# Tuning a nanobody against a Bacillaceae glutaredoxin

The target is a glutaredoxin from Bacillaceae, a member of a family of small redox proteins. Its binding site spans helices and loops, mixing charged side chains with hydrophobic patches.

Target sequence: MTEKSWVLLEDNQFILYSRARCPLCDEAKVILEEVKRESGIGYKEIDIHSDDVLLEKFALMIPVIEWKEEIVQYGKADKSALNGLLQK

Starting nanobody: QVQLQESGGGLVQPGGSLRLSCAASGFNIEDEYMYWVRQAPEKGLEWVSTIQDEEAPTYYKESVKGRFTVSRDNAKNTLYLQMNSLKPEDAAQYYCATDIVDYDGDMTFYRGQGTQVTVSS

Predicted structure:
Amino acid sequence: MTEKSWVLLEDNQFILYSRARCPLCDEAKVILEEVKRESGIGYKEIDIHSDDVLLEKFALMIPVIEWKEEIVQYGKADKSALNGLLQK
Amino acid sequence: QVQLQESGGGLVQPGGSLRLSCAASGFNIEDEYMYWVRQAPEKGLEWVSTIQDEEAPTYYKESVKGRFTVSRDNAKNTLYLQMNSLKPEDAAQYYCATDIVDYDGDMTFYRGQGTQVTVSS
Repeated sequence: MTEKSWVLLEDNQFILYSRARCPLCDEAKVILEEVKRESGIGYKEIDIHSDDVLLEKFALMIPVIEWKEEIVQYGKADKSALNGLLQK
Repeated sequence: QVQLQESGGGLVQPGGSLRLSCAASGFNIEDEYMYWVRQAPEKGLEWVSTIQDEEAPTYYKESVKGRFTVSRDNAKNTLYLQMNSLKPEDAAQYYCATDIVDYDGDMTFYRGQGTQVTVSS
């Protein structure tokens, strides 16, 4: 069963900052889809080229994963670490 | 193999101009996201500008908009950064850089050895 109904736990989802033509971003999406399937916790993808502020912050760091308004991973995604965040 | 060679740095007065060049080999710059980045002493690497495919827009860090222009000459496989109205805070080692996606889908970040821009106050 999914855990998608557990909005009482902070009503949060991951945010993935990405761009087109980014294999590391594609890999991060695969990992986030696995986390979503296993935990019910989803993610939202934002292309950094949609906003100059995002470009300035993240152009050299993509993919960037944000959780509860903090950057928790960048570059290469780590599924175990993401699952660890959900255990609190 | 991928190589990037920056040139055109130097000493300039505030308000002056410089044009940096980045000669690339081992790949075609027209096929890749190309960046200018910079690093001042005791600071991290800072993104300055991006140029994408020929049809895509160019992008700039807010503090350099209107003063810097990124461009390229695909026939010479060379990237340029025109820097006008230079300020002391623009002084840094400037690098051109790219992320190359190889045939296997792996992505590797490359940059040159850089060129120094010094702005006298």

The structures and binding effects described here come from prediction rather than measurement. Residues are numbered sequentially along each chain, not by an antibody scheme. Each trial mutates the incumbent, the best design so far, and is compared with it.

## Trial 1: Y33K

Q: The binder's Y33, in CDR1, rests against target R19, R21 and H49. How does binding shift, if at all, with Y33K?

A: Predicted binding shifts sharply downward, and no reliable pose emerges. Lysine probably suffers both from losing the ring and from bringing positive charge near the arginines.

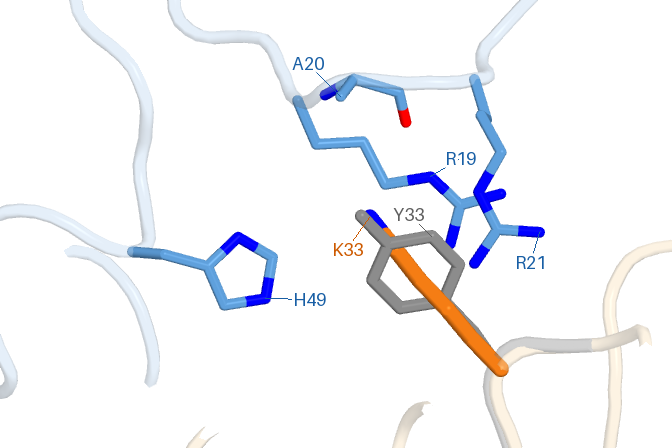
Y33K laid onto the earlier design's pose, with the old side chain gray, the new one orange, and target R19, A20, R21 and H49 blue. These views use one predicted model apiece and draw its polar contacts as dashes; the text goes by what most predictions agree on, which may be fewer bonds.

## Trial 2: Y59D

Q: In CDR2, Y59 lies against target H49 and L55. If the binder carried Y59D, would binding get stronger?

A: No, it is predicted to weaken, and the pose is uncertain. A short, charged aspartate is likely a poor substitute for a ring against histidine and leucine.

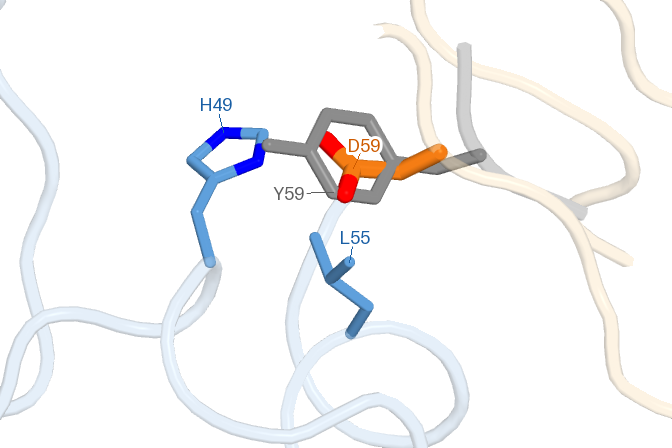
Y59D beside target H49 and L55.

## Trial 3: Y59F

Q: Y59F removes only the hydroxyl from the binder ring that meets target H49 and L55. Any binding penalty?

A: None is predicted, and no bonus either, so the incumbent stays. Phenylalanine keeps the same contacts, suggesting that the ring matters more than its hydroxyl.

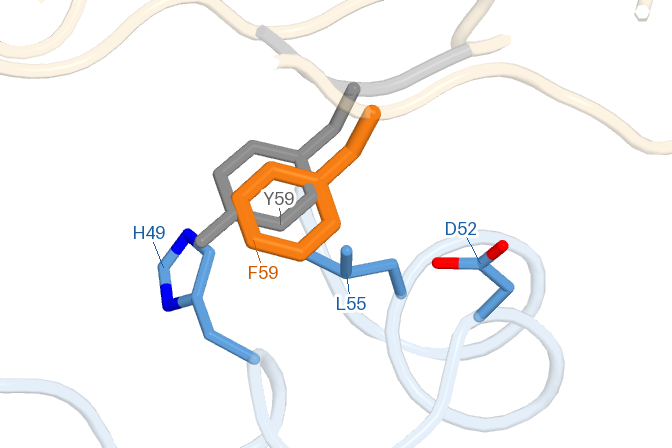
Y59F with target H49, D52 and L55.

## Trial 4: D31P, Y59I and G105N

Q: Binder D31 (CDR1) has a backbone hydrogen bond with target R21, Y59 meets target H49 and L55, and G105 (CDR3) grazes target P23. Could D31P, Y59I and G105N give a tighter hold?

A: No, the modelled hold is far looser, with no dependable pose. Proline may disturb the backbone bond and isoleucine lacks a ring, but the mutations' effects cannot be separated.

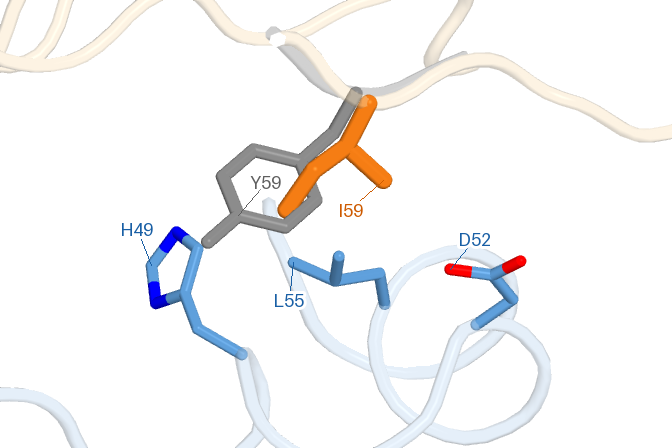
Y59I near target H49, D52 and L55.

## Trial 5: D99N

Q: The binder's D99, in CDR3, forms a salt bridge with target R19. Which way, if any, does D99N shift binding?

A: Steeply downward in the prediction, leaving the pose unresolved. A plausible reason is that asparagine gives up the charge without adding any reach toward other partners.

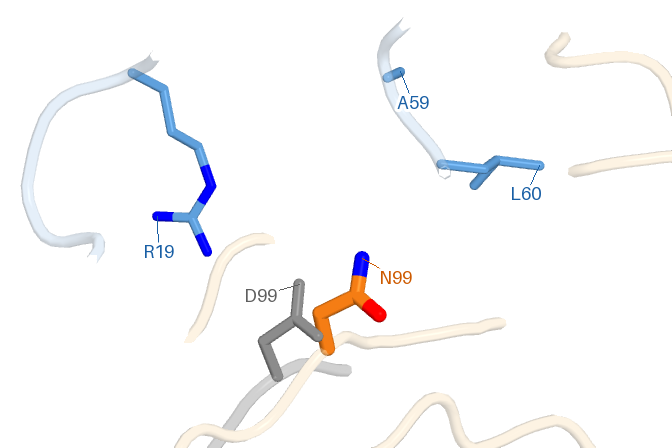
D99N with target R19, A59 and L60.

## Trial 6: Y33L

Q: Y33L puts leucine in place of the binder ring that contacts target R19, R21 and H49. Would binding get stronger?

A: No, it is expected to weaken, and the binder cannot be placed reliably. Leucine is hydrophobic but lacks the flat face that probably suits arginine and histidine neighbours.

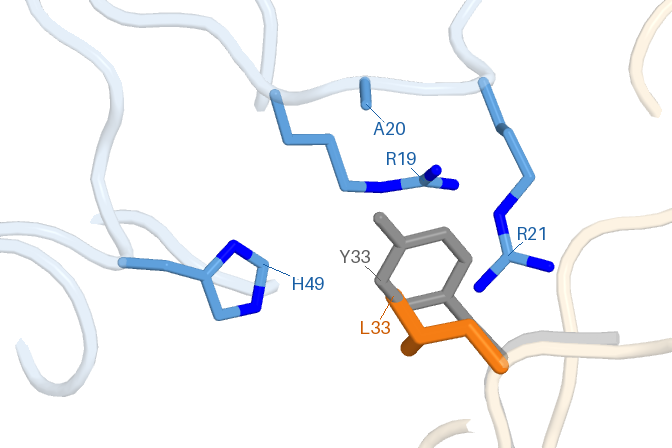
Y33L beside target R19, A20, R21 and H49.

## Trial 7: Q52I, D53G and Y59H

Q: In the binder's CDR2, Q52 brushes target H49, D53 forms a salt bridge with target R21, and Y59 sits on target H49 and L55. Any penalty from combining Q52I, D53G and Y59H?

A: None; it's a predicted bonus, and all three mutations enter the new incumbent. I52 settles against target H49, while H59 keeps the ring contacts and adds a hydrogen bond to target D52. That aspartate also gains packing from binder K65 and is no longer close to the like-charged binder E62. G53 makes no lasting contact. The gains seem to outweigh the lost bridge, though no single mutation can take the credit.

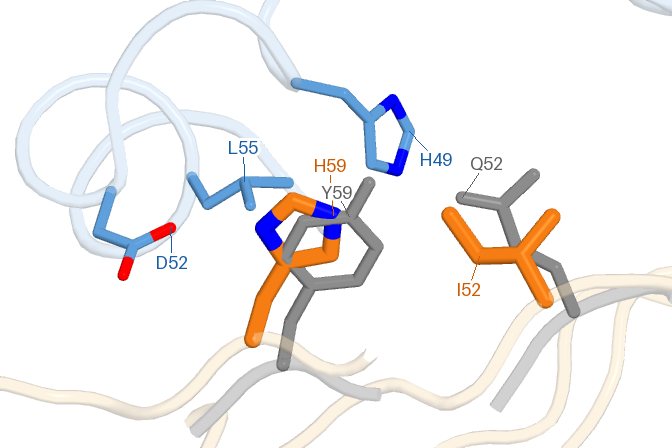
Y59H and Q52I with target H49, D52 and L55.

## Trial 8: D31A, E32K and Y33R

Q: Binder D31 and E32 engage target R21 by a backbone hydrogen bond and a salt bridge, respectively. Y33 contacts target R19, R21 and H49 and now bonds to the target's A20 backbone. Could D31A, E32K and Y33R tighten the hold?

A: No, the computed hold is much looser, without a trustworthy pose. Turning this acidic CDR1 stretch positive probably repels the target's arginines, and the ring is lost too.

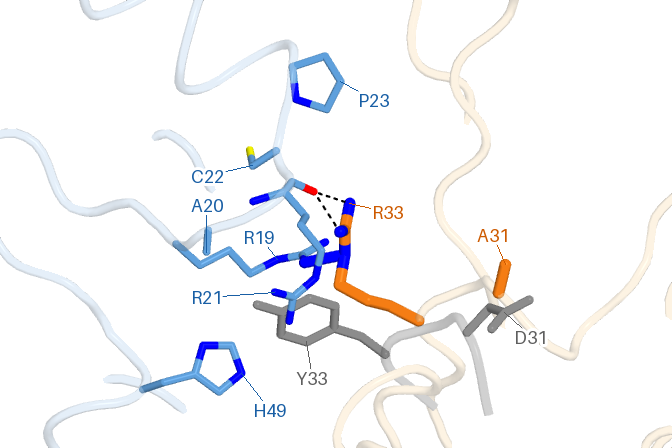
Y33R and D31A with target R19 through P23 and H49.

## Trial 9: G53D

Q: Binder G53 has no stable partner on the target. How does binding shift, if at all, when G53D restores the starting residue?

A: Predicted binding shifts upward, and G53D is carried forward. D53 only skims target R21, and binder D99 loses its bridge to target R19, so the contacts do not explain the gain. General attraction to the arginines may contribute.

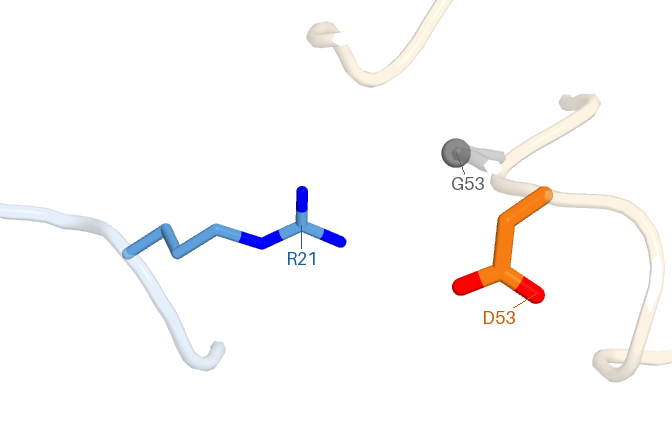
G53D near target R21.

## Trial 10: V101I

Q: In CDR3, V101 leans on target P23. If the binder carried V101I, would binding strengthen?

A: No, predicted binding stays about the same, and the incumbent keeps valine. Isoleucine touches the same proline, apparently gaining nothing from its extra carbon.

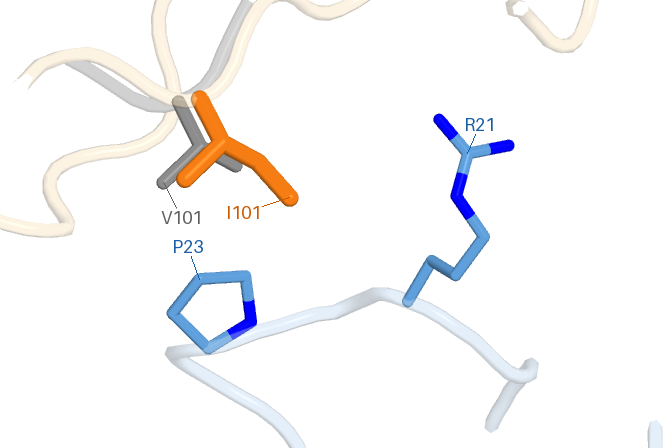
V101I beside target R21 and P23.

## Trial 11: H59S

Q: Binder H59 nestles against target H49, D52 and L55 and hydrogen-bonds to that aspartate. Any penalty from H59S?

A: Yes, a large predicted penalty. Serine keeps the hydrogen bond but loses the packing, which suggests that the bond alone cannot replace a ring.

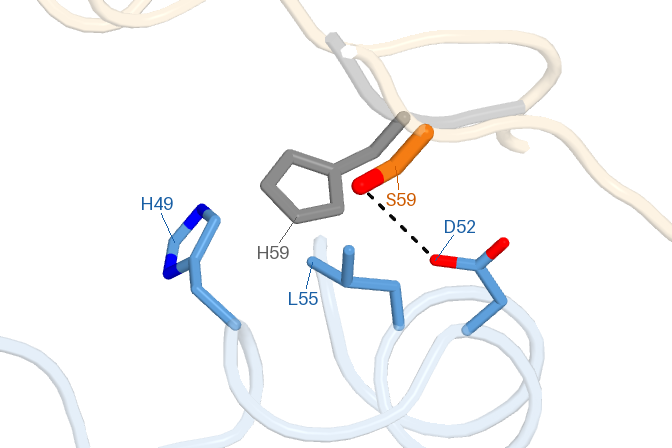
H59S with target H49, D52 and L55.

## Trial 12: D31W, Y33S and F109I

Q: Binder D31 now only grazes target R21, Y33 lies on target R19, R21 and H49, and F109 (CDR3) brushes target L60. Could D31W, Y33S and F109I give a tighter hold?

A: No, a far looser hold is predicted, with no settled pose. Losing the Y33 ring is a likely cause, though the other mutations may share the blame.

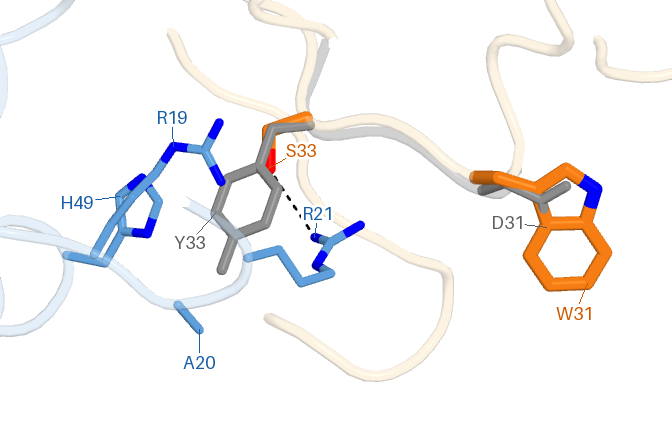
Y33S and D31W near target R19, A20, R21 and H49.

## Trial 13: A56D, H59Y and D102E

Q: Binder A56 (CDR2) and D102 (CDR3) make no consistent contact, while H59 touches target H49 and L55 and bonds to target D52. Do A56D, H59Y and D102E shift binding?

A: Computed binding shifts far downward. D56 and E102 remain unengaged, and Y59 keeps target H49 and L55 but loses target D52. Binder Y35, I52 and K65 also lose interactions with target R19, H49 and D52, respectively. New links from binder Y33, D99 and D106 to target A20, R19 and K76 do not compensate. Histidine may fit better than tyrosine, but this trial does not isolate it.

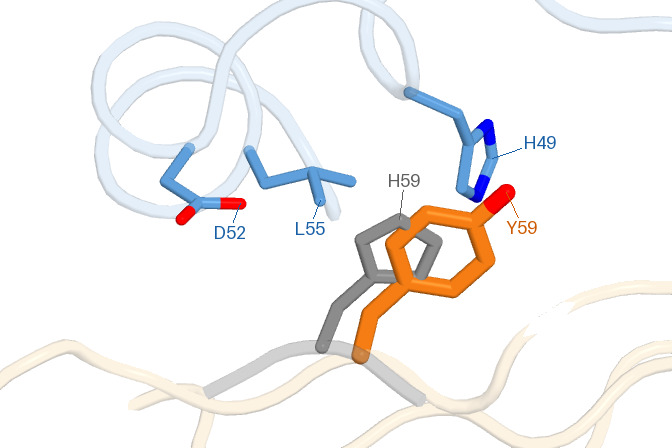
H59Y beside target H49, D52 and L55.

## Trial 14: Y33M, H59N and V101Y

Q: Binder Y33 meets target R19, R21 and H49; H59 meets target H49, D52 and L55; and V101 meets target P23. Would Y33M, H59N and V101Y strengthen binding?

A: No, it is predicted to weaken greatly, and no clear pose is found. Removing both rings may be responsible, as may the added bulk at binder position 101.

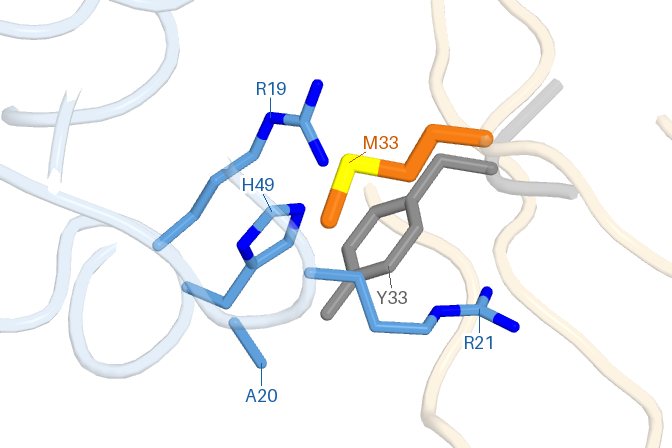
Y33M with target R19, A20, R21 and H49.

## Trial 15: D99Y

Q: In the incumbent, D99 makes only glancing contact with target R19. Any penalty from D99Y?

A: None; the prediction is a bonus, and this variant becomes the incumbent. Y99 hydrogen-bonds to the backbone of target A59, L60 and M61 and rests on target I62. Binder W47 and F109 gain packing against target D52 and L60, respectively, and binder D106 forms a salt bridge with target K76. Tyrosine probably reaches a loop that aspartate and asparagine are too short to engage.

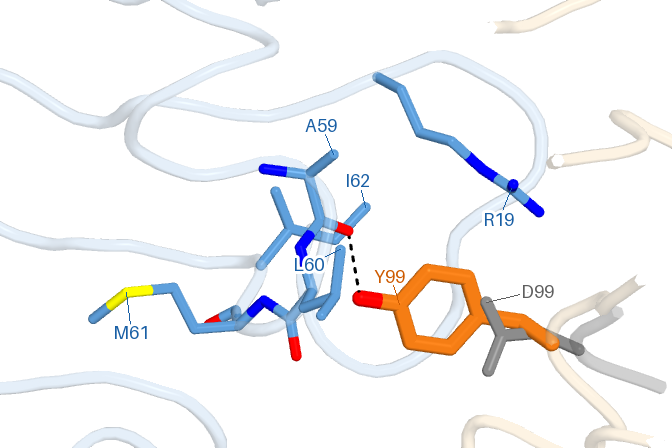
D99Y with target R19, A59, L60, M61 and I62.

## Trial 16: Y33L

Q: Binder Y33 still lies against target R19, R21 and H49. Could Y33L tighten this incumbent's hold?

A: No, the modelled hold is far looser. Leucine keeps target R19 and H49 but loses R21. The binder's Y99 bond to target M61 and its D106 bridge to target K76 also disappear, so the Y33 ring may help seat the whole interface.

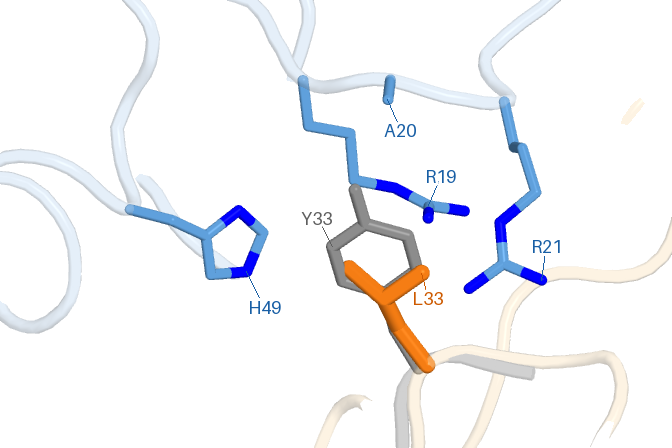
Y33L among target R19, A20, R21 and H49.

## The resulting design

The overall best is the trial 15 design, which carries Q52I, Y59H and D99Y. It is predicted to bind far better than the start, and its interface is modelled with confidence.

Final sequence: QVQLQESGGGLVQPGGSLRLSCAASGFNIEDEYMYWVRQAPEKGLEWVSTIIDEEAPTHYKESVKGRFTVSRDNAKNTLYLQMNSLKPEDAAQYYCATYIVDYDGDMTFYRGQGTQVTVSS

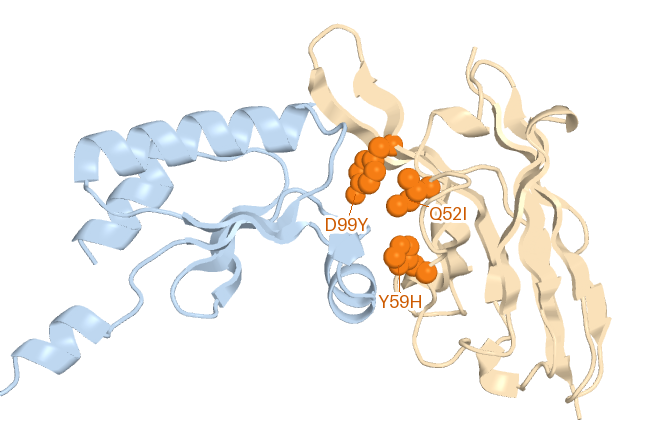
The final complex, with the target pale blue, the binder pale orange, and side chains that differ from the start as orange spheres.

## What this target wants from a binder

The predictions favor rings at binder positions 33, 59 and 99. Tyrosine at 33 lies against target R19, R21 and H49. Histidine at 59 combines packing with a hydrogen bond to target D52, alongside a hydrophobic binder I52 that is never tested alone. Tyrosine at 99 reaches the target backbone from A59 to M61.

Around these, the modelled binder covers target P23, L24, L55 and L60 with hydrophobic L45, W47, V101, M107 and F109. Its K61, K65 and D106 pair with target E56, D52 and K76, respectively, and aspartate is preferred to glycine at binder position 53.

The predictions argue against positive charge in CDR1 near the target's arginines, against side chains without a ring at binder positions 33 and 59, and against asparagine at 99.